Student: A glutamate on one helix of this XkdN-like protein from Bacillaceae meets several residues of our antibody Fv at once. What surrounds it?

The target is: MANTSQDVLSAFLTAEIKVEKPVSIPRLGVELIVKALDGKTIGKINEQSTHYVVRGSKREPQLDEQKFGGLLIASACTNISFGDPQMLERYSASDAGDCVQKALLAGEMAKLTKEIMKISGFEDFNDQIEEAKN

The starting design is: VH: QVQLVQSGAEVKKPGSSVKVSCKASGGTFTNFTIHWVRQAPGQGLEWIGRIDFGDGETNYNQKFKGRATITADKSTSTAYMELSSLRSEDTAVYYCAREFLFIPGLLAYWGQGTLVTVSS VL: QIQLTQSPSSLSASVGDRVTITCSASSSVKYIYWYQQKPGKAPKAWIYYTTILQSGVPSRFSGSGSGTDYTLTISSLQPEDFATYYCQQYYNKLVTFGGGTKVEIK

This is the structural model for those sequences.
Amino acid sequence: MANTSQDVLSAFLTAEIKVEKPVSIPRLGVELIVKALDGKTIGKINEQSTHYVVRGSKREPQLDEQKFGGLLIASACTNISFGDPQMLERYSASDAGDCVQKALLAGEMAKLTKEIMKISGFEDFNDQIEEAKN
Amino acid sequence: QVQLVQSGAEVKKPGSSVKVSCKASGGTFTNFTIHWVRQAPGQGLEWIGRIDFGDGETNYNQKFKGRATITADKSTSTAYMELSSLRSEDTAVYYCAREFLFIPGLLAYWGQGTLVTVSS
Amino acid sequence: QIQLTQSPSSLSASVGDRVTITCSASSSVKYIYWYQQKPGKAPKAWIYYTTILQSGVPSRFSGSGSGTDYTLTISSLQPEDFATYYCQQYYNKLVTFGGGTKVEIK
């Protein structure tokens, strides 16, 4: 059944403006609060996470996973800034993305990026279609 | 920087088996997923299967179940794909590809390909 | 199992043309990935999550679609864009590729 214009308007007017989720980091005894990111922001992070490799006579772009994860988490986290001078000094980091890479374990980064992508509306939907079809 | 290096080209007779290797290097994550994809001459991409280095889980295209075996050696970061009971239509370039860790199913890094020729 | 049907299987176009490639899924999906492949080379990831351009992909490329119908568009074809393009979906750790669309010089 199709929604009416008033139903759609009401949904937008009552929607939570801020989509955020706590993610537990037991090693540090804290929760990091992460927000949803839009496709434009993720596309910019993709561009910023590109390095170039030489293959024969050509330079070819390759996505740097560490940099992508670092920038994604730095952009989404709302209750701490990984670019804070104290953080950069503590972890000997050149920027916020580098700080994330140095401050968090690989498994913690994987956990955070999974949750960020999920609340941003990406990962779960093809999995939901799978459940409906099986 | 992530690199996938595959073993060299092979010429095989019908009924035999081939085992192609794929060594991953240059990344910092060790629990990644390797996919195998083949391409017959002039044809499209055909997915064979995958292996998760973290838990060893494999999944296969049903077409290859019973003939394809995908394994991994975590100590060398090397995946293997073995195809048995070879036929002439198995002549193809076999690629390994590494999934981008944060985007499921995205084959972001590819090996150079291994030509397997099956002929009498 | 979800099947992907690409259309056309091949096309001829001139530099500067607008090119549209379609990918139709046998049942509804939320995201399609795209790959570019040139002869003798491994495929390259090109577009993911239907619309997000991979590293190094020119802005003349775009992806769109929903449900069963997805497209890759090149707004003004360049000489380096002559290649074969594949769509792909991911479903419960299984991968399906479309049959490919070869873009050739007219």

Tutor: That is E65, numbering sequentially along each chain, with binder residues marked VH or VL and target residues unmarked. It forms a salt bridge with VH R98, while VH F100 and VH F102 of CDR-H3 lie against it and F68. VL covers N46, T50 and the loop around F122. Every structure and binding verdict here comes from computation, not experiment.

Student: Call the best design so far the template. Does the VH L101W/VL I52N candidate bind more tightly than it does?

Tutor: No, about as tightly, by prediction. VH W101 keeps the backbone hydrogen bond to E65 and reaches A110, but VL N52 gives up I42. The effects may cancel, and the template stays.

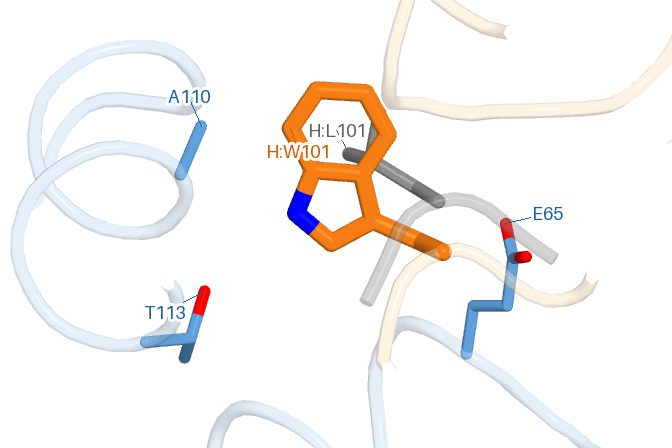
VH L101W, with the old side chain gray, the new one orange and target E65, A110 and T113 blue. Each close-up shows one of several predicted models, with close polar atoms joined by dashes; the text goes by what most predictions agree on, which may be fewer bonds.

Student: Would swapping to VH F102V/VL S27Y/VL Y48G improve our hit?

Tutor: No, a large predicted setback. It removes the rings that meet F68 and N46, while VL S27 has no steady contact to lose. No reliable pose emerges, so blaming those rings is an inference.

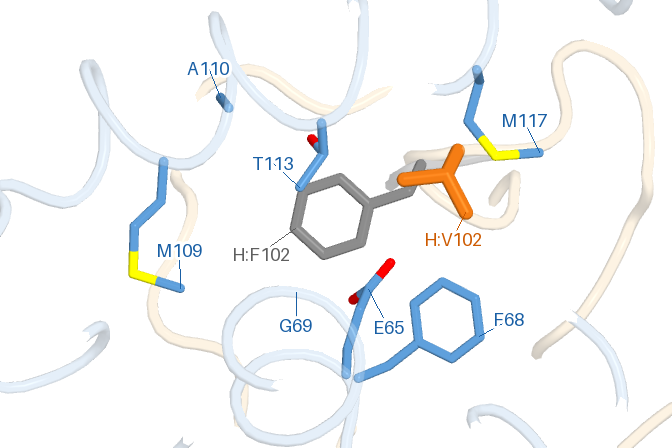
VH F102V, with target E65, F68, G69 and T113.

Student: Is VL I52L/Q54D harmful or helpful?

Tutor: Neither, the predictions suggest. VL L52 trades I42 for G39 and F122, and VL D54 only grazes N46, where glutamine makes a hydrogen bond. This part of CDR-L2 seems to allow some rearrangement.

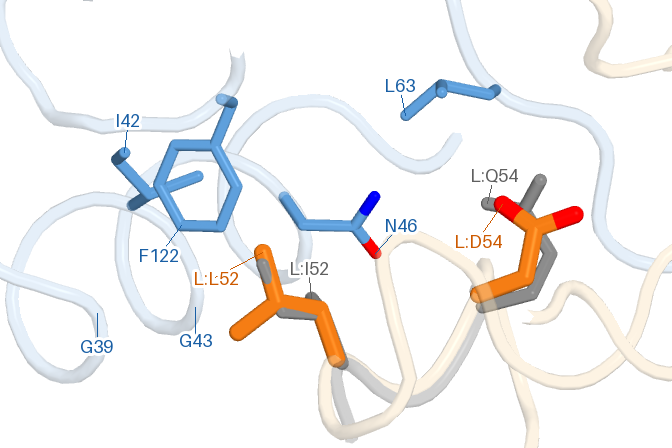
VL I52L/Q54D, with target G39, I42, N46 and F122.

Student: Does VH Y109L/VL S55N bind more tightly?

Tutor: No, it is predicted to bind far less tightly. In the template, VH Y109 hydrogen-bonds to the L63 backbone, and VL S55 to N46 and T50. Disturbing either could matter, but the candidate has no trustworthy pose to inspect.

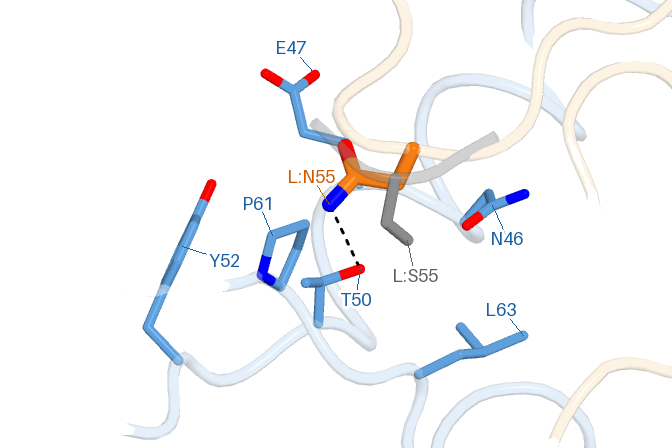
VL S55N, with target N46, T50 and L63.

Student: Would VH L101I/F102W improve our hit?

Tutor: Yes, a large predicted improvement, and it becomes the template. VH W102 keeps the phenylalanine's contacts, adds M109 and A110, and hydrogen-bonds to the E65 backbone. VH I101 adds packing against E65. The broader indole, with its NH donor, plausibly fits better between these helices, though the mutations share the credit.

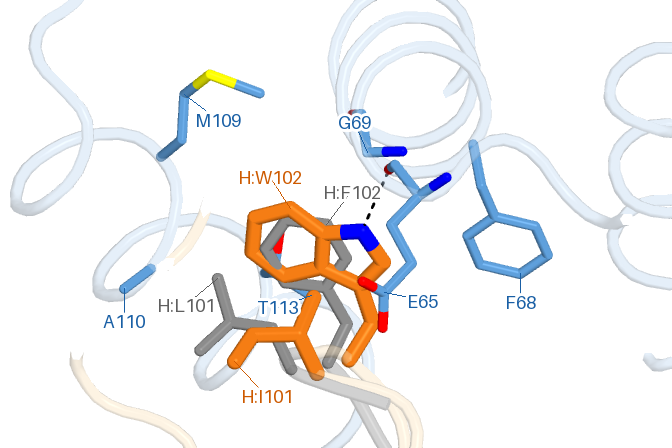
VH L101I/F102W, with target E65, F68, M109 and A110.

Student: Is VH P104S/VL Y31H harmful or helpful?

Tutor: Helpful, as modelled, so both carry forward. VL H31 rests against F122 as the tyrosine does, and adds hydrogen bonds to the G121 and F122 backbone. VH S104 merely brushes E123. A compact polar ring may suit this loop's exposed backbone.

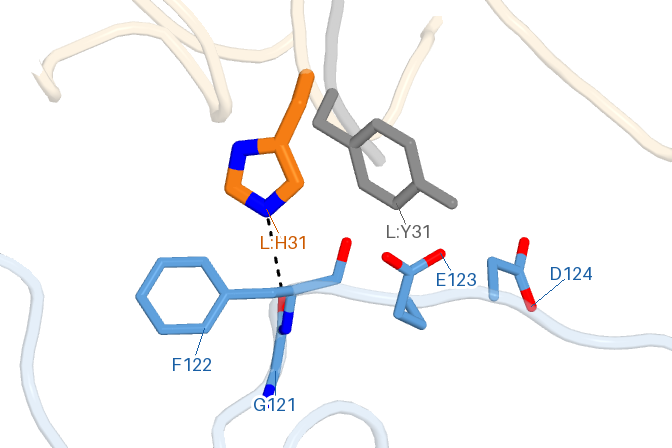
VL Y31H, with target G121 and F122.

Student: Does VH D52T/VH I101L/VL Y48F bind more tightly than this template?

Tutor: No, less tightly, by prediction. VL F48 touches I42 and N46 but lacks the hydroxyl that bonds to N46, and VH L101 loses the packing against E65. Either loss could count. VH position 52 has no steady contact before or after.

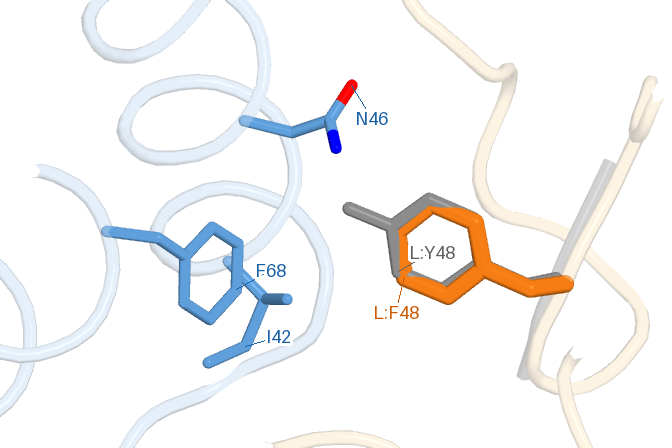
VL Y48F, with target I42, N46 and F68.

Student: Would VH I101W/W102L be an improvement?

Tutor: No, a large computed setback. VH L102 retains only F68 and T113, losing the bond to E65, while VH W101 gains A110. Since VH W101 also appears in a neutral candidate, I suspect the leucine.

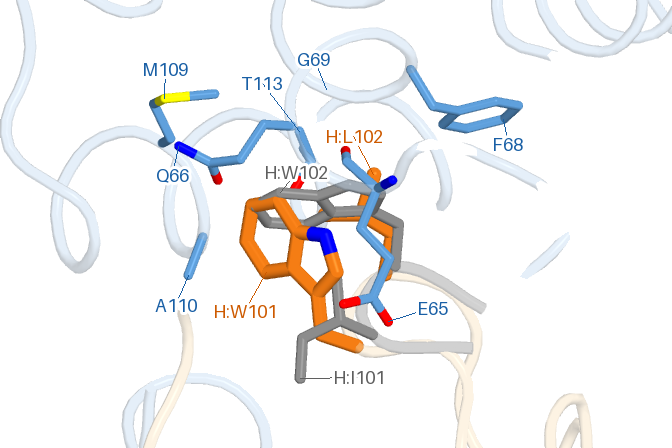
VH I101W/W102L, with target E65, F68, A110 and T113.

Student: Is VL Y49M/S55L/N92L harmful or helpful?

Tutor: Very harmful, the predictions say. VL M49 loses the hydrogen bond to E123, and VL L55 those to N46 and T50, while VL position 92 still makes no steady contact. New nonpolar contacts with I42 and P61 apparently cannot replace the hydroxyls.

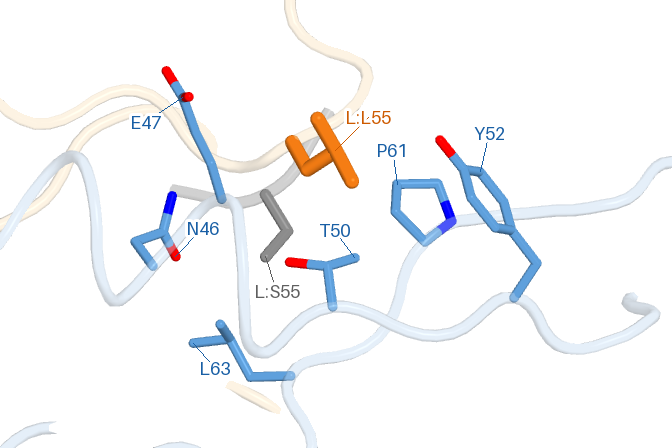
VL S55L, with target N46, T50 and P61.

Student: Does VH I103V/VL N92D bind more tightly?

Tutor: No, predicted binding is about the same, so the template stands. VH position 103 only skims M117 and E123 with either side chain, and VL D92 just reaches F125. Such marginal contacts probably contribute little.

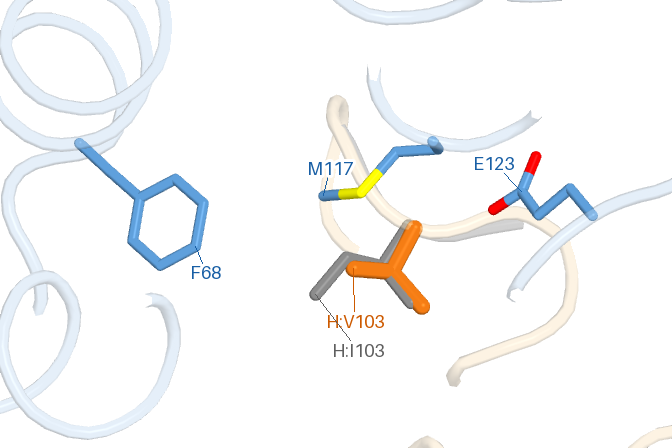
VH I103V, with target F68, M117 and E123.

Student: Would swapping to VH I103Y/VL K30W improve our hit?

Tutor: No, a large setback is predicted. VH Y103 now presses against F68 and M117, and VL W30 adds F125 and a bond to the G121 backbone, although VL Q54 loses its bond to N46. These contacts, mostly gains, don't explain the drop.

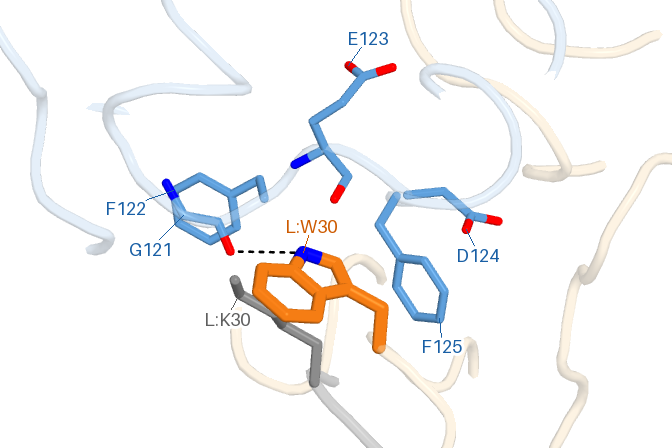
VL K30W, with target G121, D124 and F125.

Student: Is VH N31W/W102M harmful or helpful?

Tutor: Very harmful, as modelled. VH W31 gains A106, G107 and A110, but VH M102 loses G69, M109, A110 and the bond to E65. Flexible methionine seems a poor substitute for a flat ring bearing a donor.

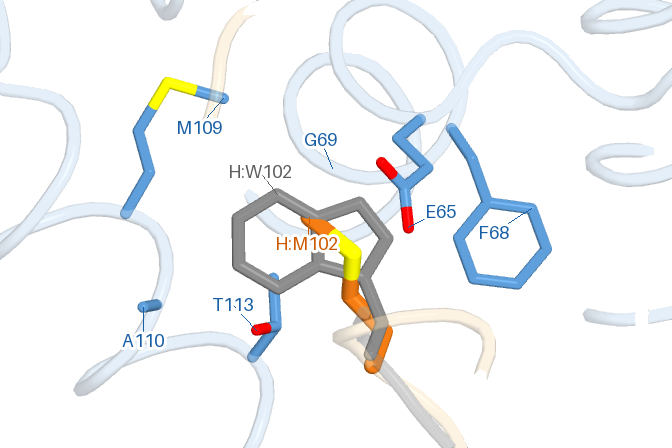
VH W102M, with target E65, F68, G69 and M109.

Student: Does VH S104M/VL Y49F/VL I52N bind more tightly?

Tutor: No, weaker binding is expected. VL F49 keeps M117 and F122 but loses the bond to E123. VL N52 exchanges its packing for a bond to the G39 backbone, and VH M104 stays peripheral. VL Y48 also loses its bond to N46, so the missing tyrosine bonds are plausible causes.

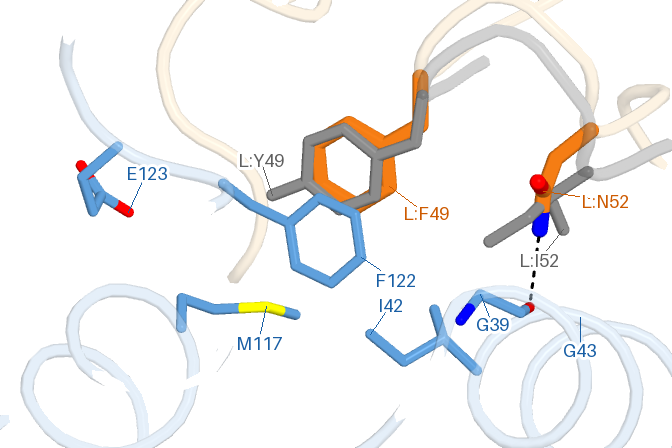
VL Y49F/I52N, with target G39, I42, F122 and E123.

Student: Would VH F29H/S104G improve on the template?

Tutor: No, it's a lateral change in the predictions. VH H29 hydrogen-bonds to Q66 instead of packing against it, and VH G104 grazes E123 as serine does. Q66 seems to accept either kind of partner.

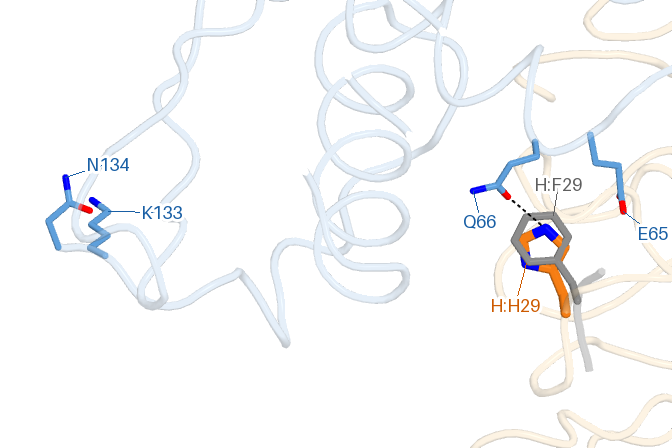
VH F29H, with target E65 and Q66.

Student: Is VH I103V/VH A108L/VL N92D harmful or helpful?

Tutor: Helpful, by prediction, and all three enter the template. The other two mutations are neutral as a pair, which points to VH A108L, alone or in concert with them. Yet VH L108 only brushes L63, VL D92 grazes D127, and VH V103 remains marginal, so the contacts leave the gain largely unexplained.

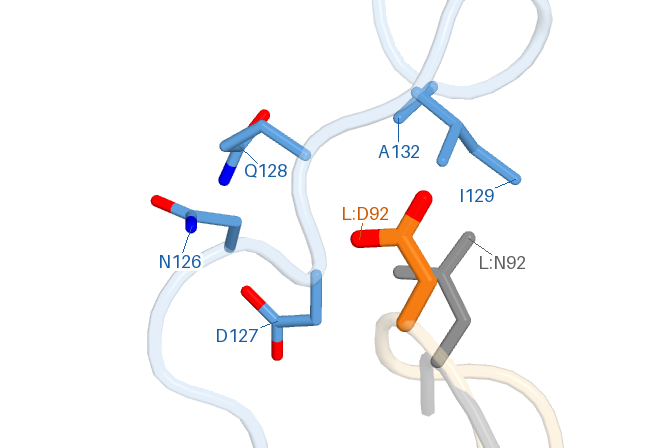
VL N92D, with target N126, D127 and Q128.

Student: Does VH T28Y/F100H bind more tightly?

Tutor: No, far less tightly, as computed. VH Y28 makes fuller contact with Q66, but VH H100 loses E65 while keeping L63 and F68. A smaller, more polar ring may suit those hydrophobic neighbours poorly.

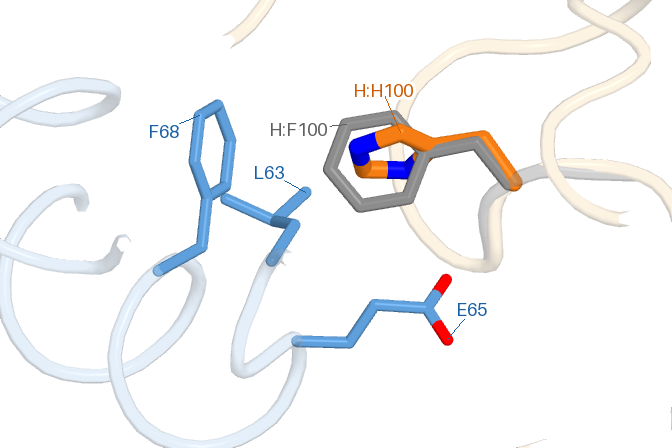
VH F100H, with target L63, E65 and F68.

Student: Would swapping to VH W102L/VL K30N improve our hit?

Tutor: No, a large predicted setback. VH L102 again holds only F68 and T113, giving up G69, M109 and the bond to E65. VL N30 gains F125 and a bond to the F122 backbone, apparently too little to compensate.

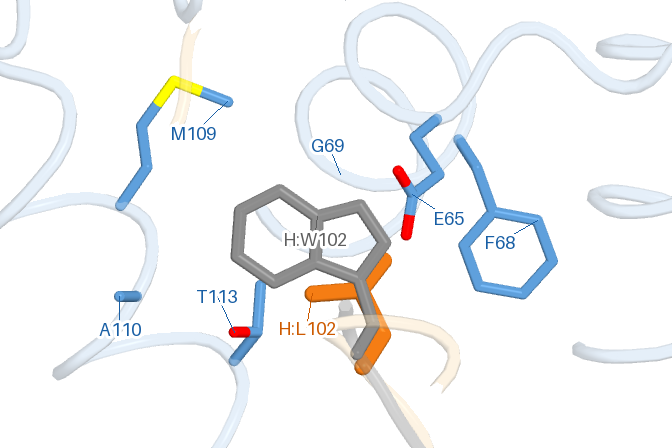
VH W102L, with target E65, F68, M109 and T113.

Student: Which design comes out best overall?

Tutor: The one carrying VH L101I/F102W/I103V/P104S/A108L and VL Y31H/N92D. It is predicted to bind far better than the start, with a confidently modelled interface.

Its sequence is: VH: QVQLVQSGAEVKKPGSSVKVSCKASGGTFTNFTIHWVRQAPGQGLEWIGRIDFGDGETNYNQKFKGRATITADKSTSTAYMELSSLRSEDTAVYYCAREFIWVSGLLLYWGQGTLVTVSS VL: QIQLTQSPSSLSASVGDRVTITCSASSSVKHIYWYQQKPGKAPKAWIYYTTILQSGVPSRFSGSGSGTDYTLTISSLQPEDFATYYCQQYYDKLVTFGGGTKVEIK

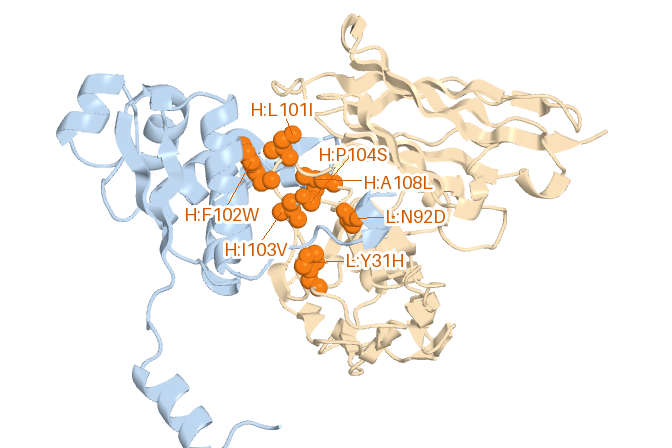
The final complex, with the target pale blue, the binder pale orange and side chains that differ from the start as orange spheres.

Student: So what does this target want from a binder?

Tutor: The predictions favor a CDR-H3 built around E65 and F68: a positive charge at VH R98, a hydrophobic ring at VH F100, a branched side chain at VH I101, a hydrogen-bonding tyrosine at VH Y109 and, above all, tryptophan at VH position 102. In VL, they favor hydroxyls at VL Y48, VL Y49 and VL S55 for N46, E123 and T50, with VL H31 against the F122 loop.

They disfavor valine, leucine or methionine at VH position 102, removing those hydroxyls, and counting on extra bulk at the edges to pay for losses at the centre. Because every candidate combines mutations, each of these preferences remains an inference.